# Shaping a minibinder against RNA-binding protein S4

The target was RNA-binding protein S4 from Actinomycetes, possibly a single domain of it. The binder was a helical minibinder of 90 residues.

Target sequence: MARLDSWLWAVRMYKTRSMATAAVRGGHVRVDDKLAKASQHVVTGQKVRLRKEQDEKLLEVVDPTLEKRVGAPLAQAAYIDRTPEKPPPINEMTGRVAVRDRGTGRPTKRDRRAIEKLRGRD

Starting binder: DDEELRREERKLRREVRRFFRETPDNREGREERRQVMKMYRQILSIIKLIRESPGGGEDSERLRRIFRILRAKFRAFLRRLREERRARRQ

In silico complex, binder last:
């Protein structure tokens, strides 16, 4: 079983092991609703909550044995993302207008053009 | 073992279809479908990775362990949702 900071780095939540350790030490990580220690070990089924600048993630541990960074597919396999869906801001470019009643909230030509403009932004 | 993976994939697909047919089209049901589909897609991606990594390397063994864990958690999740629905109806 990996240490919490090693595991967070391994599953690509932080770019470096030192950043993961700093996040835990700084009080940005909780395990099962308790403030985490960097040296604690992860166990399958634990709920790991991460607070980042503008984001919060809730992960359920699946594979607690990853100790070094792996590629994104394997990293994503090692946890279940339990983060609640965040409602989009009203004036965002996500096309919230289009999500009204399926039979009523159809995009107008104006709304469709806004959506197409968003798709053009790579 | 590849044939076993195909059998498991078909079984999981049937379980998801059944769950979606039984899930009400309301706010709670849409969230349940989202979570179920998310876990299902994750399991499918693991099956794909296992197929792309033939042989018995460390990654293949790890992926198969992950597959078993995810499958068990997925089925337990579906069971819990169904039990919660039965409790509400009774």

The site on the target included a strand and loop running from Glu60 to Leu66, a helix bearing Pro73, Leu74 and Ala77, and a strand leading through Ile80 to Arg82. The binder faced it with its second and third helices. All structures and changes in binding described here came from a computational model, not from experiment. Each trial mutated the parent sequence, meaning the best design up to that point, and was compared with it.

## Helix 3 and the target's Glu60–Leu66 stretch

Trial 1, p.Lys73Leu, was predicted to be beneficial. Lys73 in helix 3 had lain against target Glu60 and formed a salt bridge with it, whereas leucine packed against target Thr44 and Val62. Burying nonpolar surface was probably worth more here than an ion pair that had to compete with water. The variant became the parent sequence.

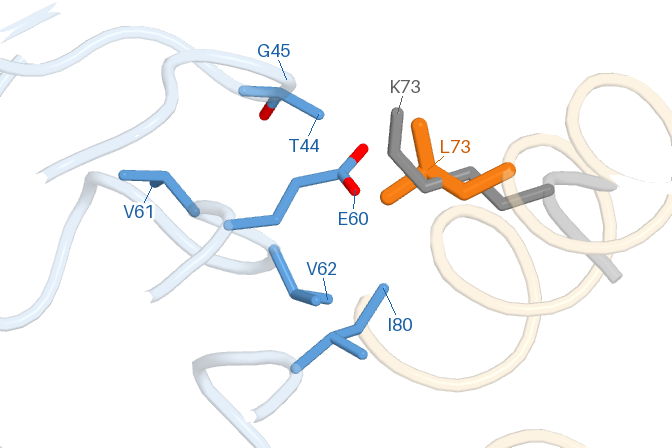
The p.Lys73Leu site near target Thr44, Glu60 and Val62, with the old side chain in gray, the new in orange and target residues in blue. These views use one predicted model apiece and draw its polar contacts as dashes; the description keeps to bonds found in a majority of the models.

In trial 2, p.Arg27Met + p.Arg62Ile + p.Arg65Gln, predicted affinity fell sharply, and the binder could not be placed reliably. Arg27 had made no lasting contact, but Arg62 and Arg65 in helix 3 had each formed a salt bridge with target Asp63 and a hydrogen bond with Thr65. Removing both charges from this acidic spot was the likeliest cause.

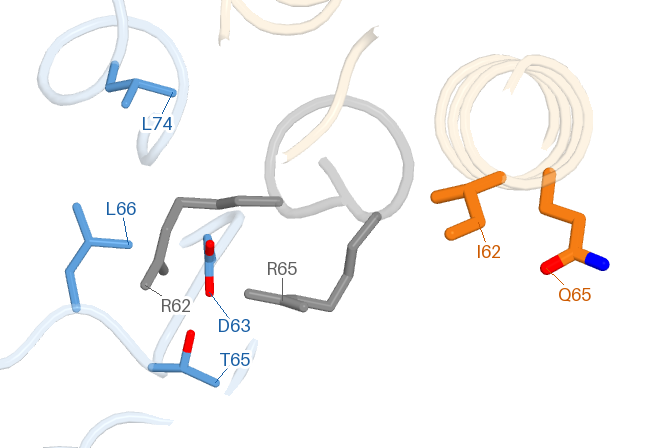
p.Arg62Ile and p.Arg65Gln laid onto the parent's pose, with target Asp63, Thr65, Leu66 and Leu74.

Trial 3, p.Glu52Gln, was predicted to be neutral. Neither side chain at this helix 2 position engaged the target. Elsewhere, binder Met37 reached target Ala114 and binder Leu73 reached Ile80, with no net gain, and the mutation was not kept.

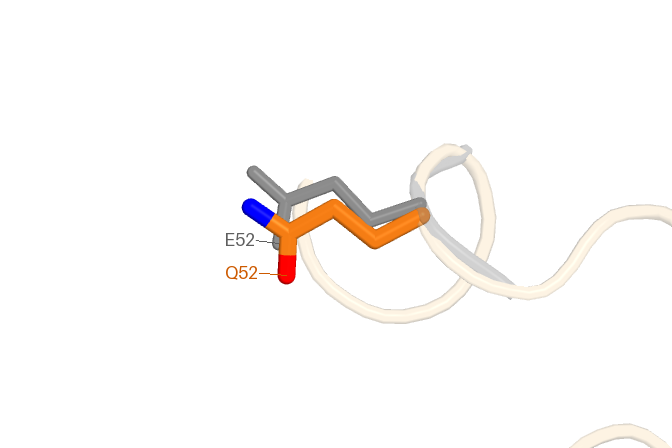
The p.Glu52Gln site, with no target residue near enough to draw.

The mutation in trial 4, p.Ile66Leu, was predicted to be severely damaging. Ile66 in helix 3 had fitted against target Asp63 and Ala77, and leucine retained only Asp63. The two side chains are equal in size and similarly hydrophobic, so the position of the branch apparently mattered to the fit.

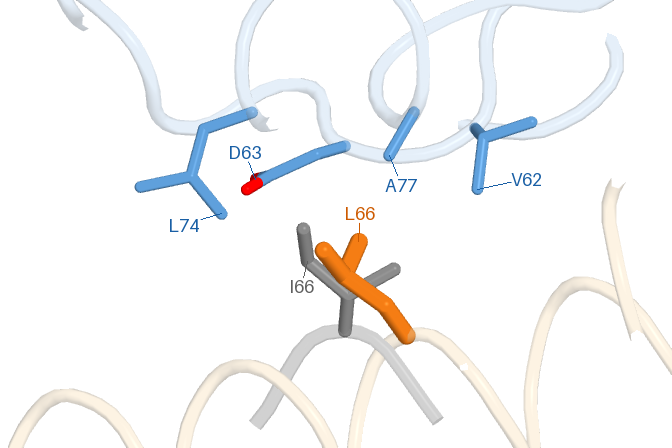
p.Ile66Leu among target Val62, Asp63, Leu74 and Ala77.

Trial 5, p.Arg62Leu + p.Arg65Tyr + p.Arg80Asp, was predicted to bind far worse and yielded no trustworthy pose. Binder Arg80 had sat near target Lys47 and Arg82, so an acid there might have relieved repulsion. Any such benefit was probably overwhelmed by again losing both arginines that paired with target Asp63.

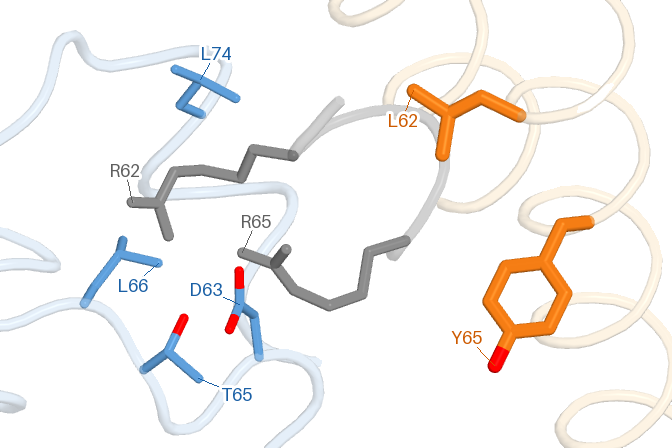
p.Arg62Leu and p.Arg65Tyr laid onto the parent's pose, with target Asp63, Thr65, Leu66 and Leu74.

With p.Arg62Tyr + p.Leu63Ile, in trial 6, the modelled interface deteriorated. Tyr62 hydrogen-bonded to target Asp63 but reproduced neither the salt bridge nor the contacts with Thr65 and Leu66, and Ile63 lost leucine's hold on target Leu74. The binder shifted, and its Met39 left target Ile80. The setback was milder than when both arginines were replaced, perhaps because Arg65 remained.

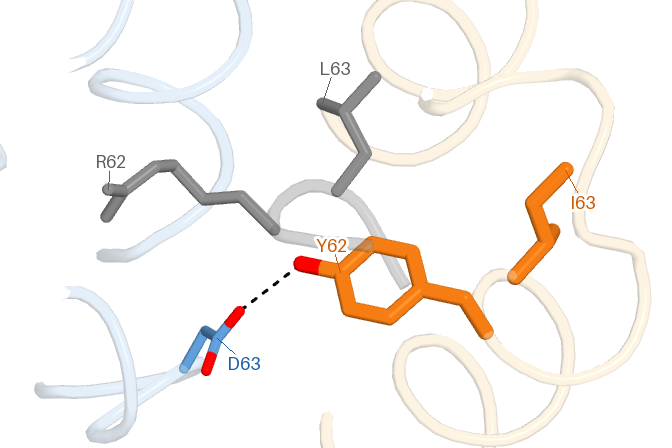
p.Arg62Tyr and p.Leu63Ile with target Asp63.

## The edge at target Arg82, and positions beyond it

Trial 7, p.Phe77Tyr, was predicted to be tolerated, with no real gain. Phe77 in helix 3 had rested on target Arg82, while tyrosine only grazed it in a shifted pose. The added hydroxyl seemed to offer little by itself, and the parent sequence stood.

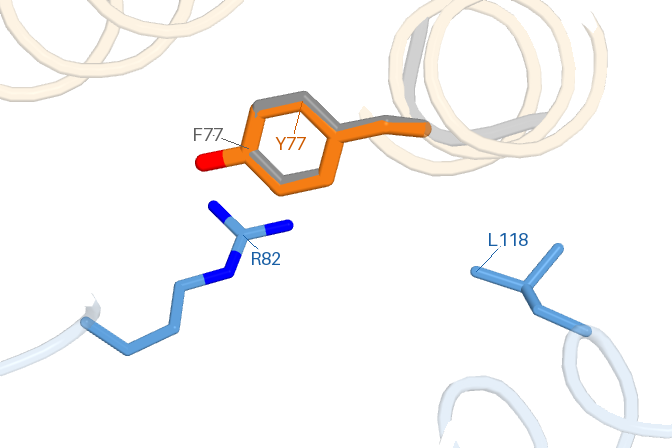
p.Phe77Tyr with target Arg82 and Leu118.

Predicted affinity rose in trial 8, p.Gln35Met + p.Asp59Leu + p.Phe77Tyr. Gln35 in helix 2 had only brushed target Arg82, but methionine packed against it, as did Tyr77. Position 59 stayed at the fringe of target Leu74. Arginine's aliphatic stem can accept nonpolar neighbours, making Met35 a plausible contributor, although it was never tested alone. All three mutations were carried forward.

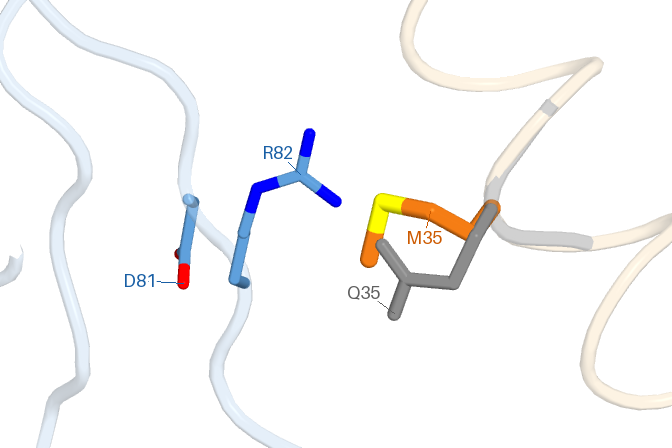
p.Gln35Met with target Asp81 and Arg82.

Trial 9, p.Glu3Arg + p.Glu52Gln, left predicted affinity essentially unchanged. The pose moved, but neither position, in helices 1 and 2 respectively, held the target before or after. That distance probably explained why even a charge reversal mattered so little. Neither mutation was retained.

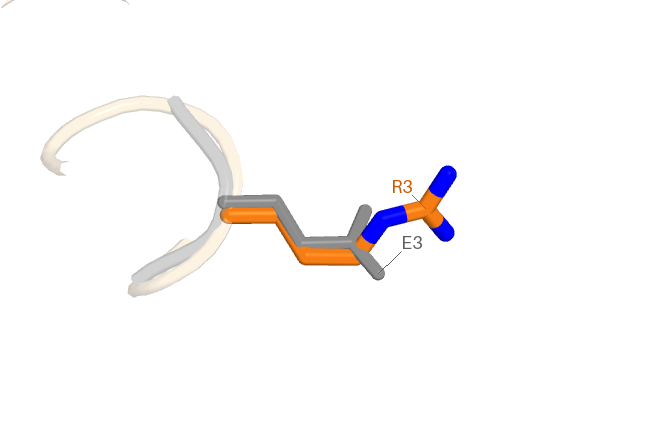
The p.Glu3Arg site, with no target residue near enough to draw.

Trial 10, p.Arg30Lys + p.Arg65Ala + p.Ile66His + p.Leu73His, was predicted to be strongly deleterious, leaving the binder's placement uncertain. Arg30 had been free of the target, but alanine removed Arg65's bonds to target Asp63 and Thr65. Polar histidines also replaced Ile66, beside target Ala77, and Leu73, beside target Val62 and Ile80. Any of these three changes could have been costly.

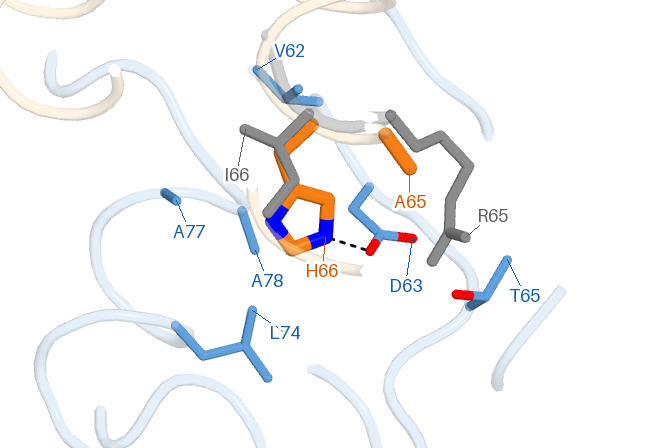
p.Ile66His and p.Arg65Ala near target Val62, Asp63, Thr65 and Ala77.

## The surface around target Pro73 and the helix 3 flank

The modelled interface improved in trial 11, p.Met37Arg + p.Ser45Phe + p.Leu49Met + p.Gly57Ser. In helix 2, Ser45 had not reached the target and Leu49 had scarcely met Pro73, whereas Phe45 and Met49 both packed on that proline. Its nonpolar ring suits aromatic and flexible hydrophobic partners, which may explain the gain. Arg37 gave up methionine's contact with target Ala114, and loop position 57 remained unengaged. In the shifted pose, binder Arg65, Ile69 and Leu73 also met the target's C-terminal segment. All four mutations entered the parent sequence.

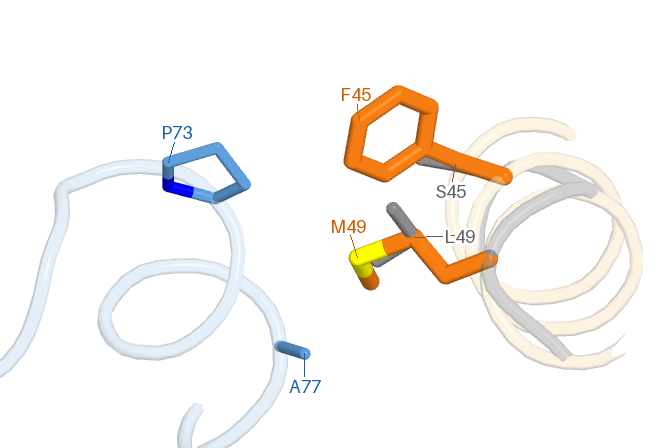
p.Leu49Met and p.Ser45Phe with target Pro73 and Ala77.

Trial 12, p.Ala72Arg, was predicted to be neutral and was set aside. Ala72 in helix 3 had skimmed target Leu118, and arginine skimmed Thr44 instead. The pose changed and the C-terminal contacts of binder Arg65, Ile69 and Leu73 vanished, suggesting that they had contributed little.

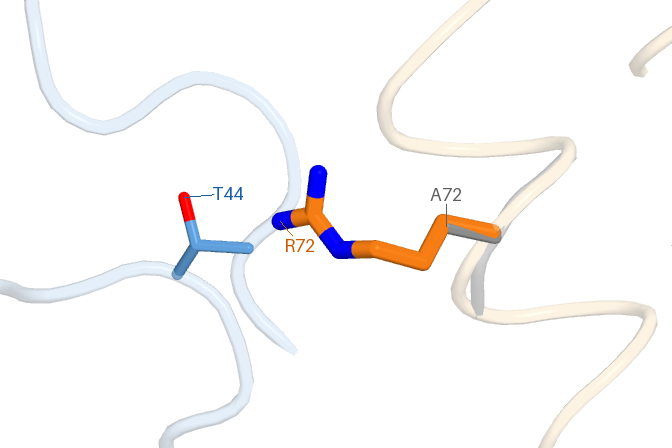
p.Ala72Arg with target Thr44.

In trial 13, p.Phe45Gln + p.Met49Arg, the modelled interface deteriorated drastically, and no dependable pose emerged. Both side chains covering target Pro73 had become polar, one of them charged. A proline ring offers them no hydrogen-bonding partner, so the result supported a need for nonpolar cover, without separating the two positions.

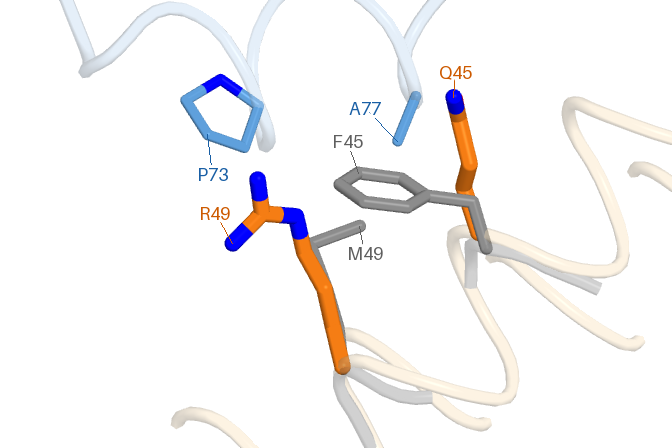
p.Met49Arg and p.Phe45Gln laid onto the parent's pose, with target Pro73 and Ala77.

## Helix 3 and the target's C-terminal segment

Trial 14, p.Leu73Trp + p.Ala76Lys + p.Glu83Leu + p.Arg88Gln, was predicted to be highly damaging, with no reliable binding mode. Binder Leu73 had packed against target Ile80 and Ile115, and Ala76 against Asp111. Glu83 had barely reached target Thr108, and Arg88 had lain near the like-charged Arg102. Crowding by the much larger tryptophan and lysine was a possible cause, but no mutation could be singled out.

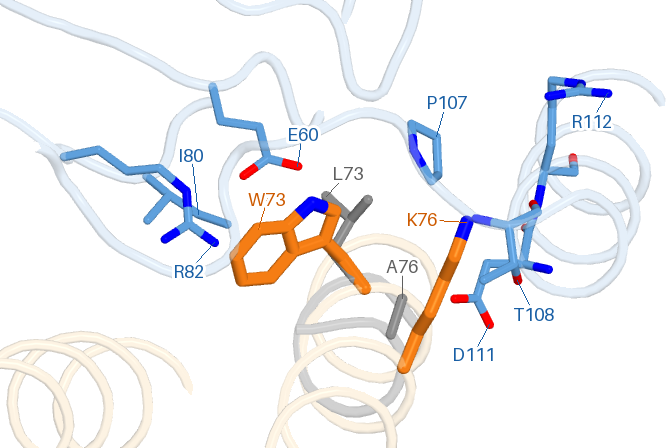
p.Leu73Trp and p.Ala76Lys laid onto the parent's pose, near target Glu60, Ile80, Arg82 and Asp111.

Trial 15, p.Arg62Ile + p.Ile66Met + p.Ala76Arg + p.Arg80Lys, was predicted to bind worse. Met66 kept target Asp63 and Ala77 and spread onto Leu66, Leu74 and Ala78. Ile62, however, lost arginine's salt bridge and hydrogen bond, while positions 76 and 80 let go of target Asp111 and Gly103 as the binder moved. Broader packing apparently could not offset these losses.

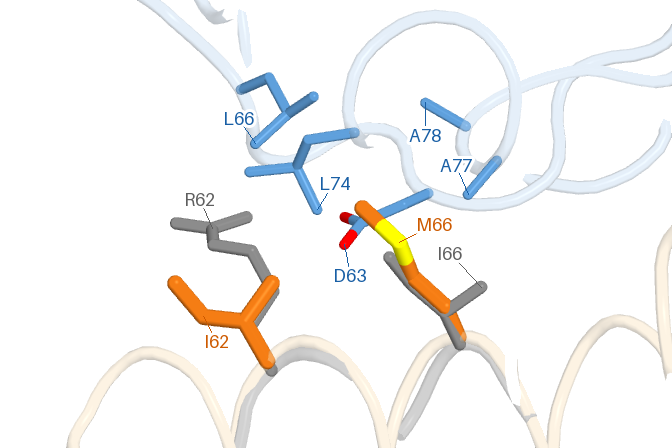
p.Ile66Met and p.Arg62Ile with target Asp63, Leu66, Leu74, Ala77 and Ala78.

Predicted affinity fell in trial 16, p.Glu32Arg + p.Arg79Ile + p.Leu81Met. Binder Glu32 and Arg79 had formed salt bridges with target Arg102 and Asp111 respectively, and Leu81 had packed on Arg102 and Gly103. None of the replacements held the target in the altered pose. Losing complementary charges may have outweighed relief of the repulsion between binder Arg79 and target Arg110.

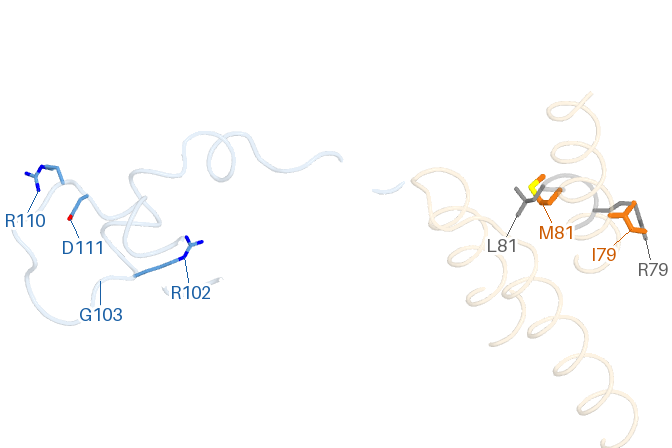
p.Arg79Ile and p.Leu81Met with target Arg102, Gly103, Arg110 and Asp111.

Trial 17, p.Glu28Trp + p.Arg65Phe + p.Glu84Asn + p.Arg88Tyr, was predicted to be deleterious. The salt bridges from binder Glu28 to target Arg102 and from binder Arg65 to target Asp122 disappeared, as did the hydrogen bond from Glu84 to the backbone of target Gly103. In the shifted pose only Phe65 among the new residues found a partner, packing on target Asp63. An uncharged ring was probably a poor match for that acid.

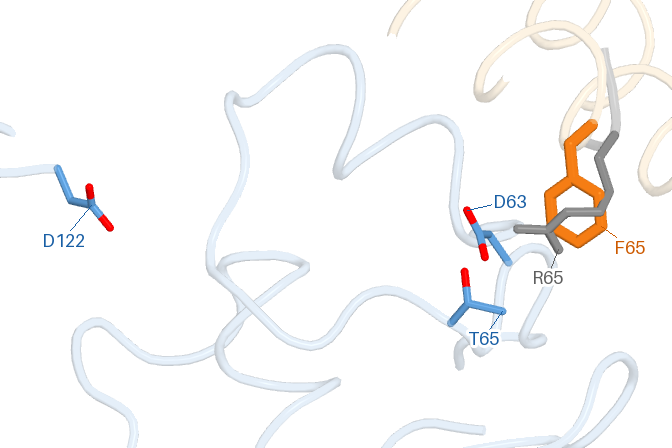
p.Arg65Phe with target Asp63, Thr65 and Asp122.

Trial 18, p.Ile43Met + p.Ile69Thr, was predicted to be advantageous. Position 43 in helix 2 made no stable contact with either side chain. In helix 3, threonine, branched like isoleucine but smaller, kept target Val62 and released Leu118. The binder shifted, and its Arg88 no longer lay near target Arg102. That may have eased repulsion, but the contacts did not clearly explain the gain. Both mutations were kept.

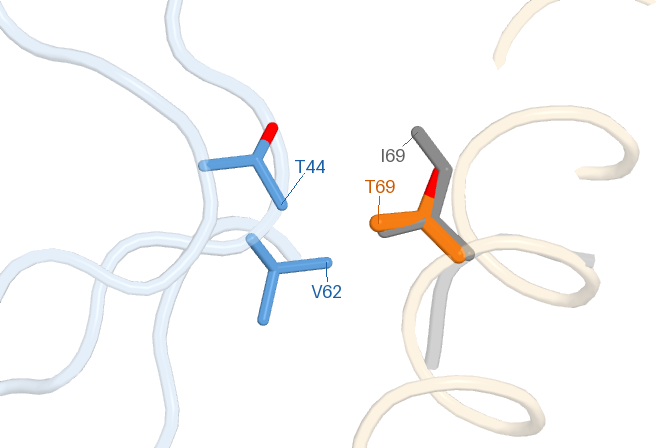
p.Ile69Thr with target Thr44 and Val62.

## What the target asks of a binder

The best design overall combined the mutations of trials 1, 8, 11 and 18. It was predicted to bind far better than the starting binder, with a confidently modelled interface.

Final binder: DDEELRREERKLRREVRRFFRETPDNREGREERRMVRKMYRQMLFIIKMIRESPGGSELSERLRRIFRTLRALFRAYLRRLREERRARRQ

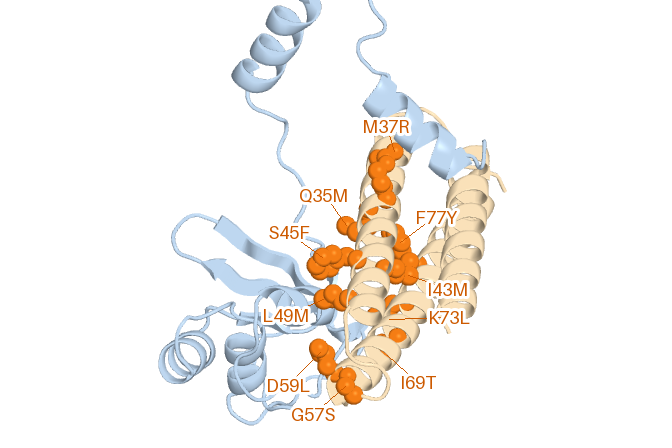
The final complex, with the target in pale blue, the binder in pale orange and side chains that differ from the start as orange spheres.

The predictions favored a nonpolar centre. Binder Leu73 packed on target Thr44, Val62 and Ile80, alongside Leu70 and Met39, and binder Ile66 and Ile46 met target Ala77. Single mutations gave the firmest evidence: leucine was preferred to lysine at position 73, and isoleucine strongly to leucine at 66. Grouped mutations supported hydrophobic side chains over target Pro73, supplied by Phe45 and Met49, and against target Arg82, supplied by Met35 and Tyr77. The smaller Thr69 sufficed beside target Val62.

Around this centre, the predictions favored keeping binder Arg62, which paired with target Asp63 and Thr65, and probably Arg65. Every variant lacking either fared worse, although neither was changed alone and Arg65 was absent from the final interface. The final model also retained a salt bridge from binder Arg34 to target Glu85 and hydrogen bonds from Lys38 and Gln42 to the target backbone, none of them tested by mutation. Contacts with the target's C-terminal segment varied between poses and seemed a less dependable foundation.

The predictions argued against polar residues over target Pro73, reshaping binder Ile66, histidine or tryptophan at binder position 73, and stripping positive charge from beside target Asp63.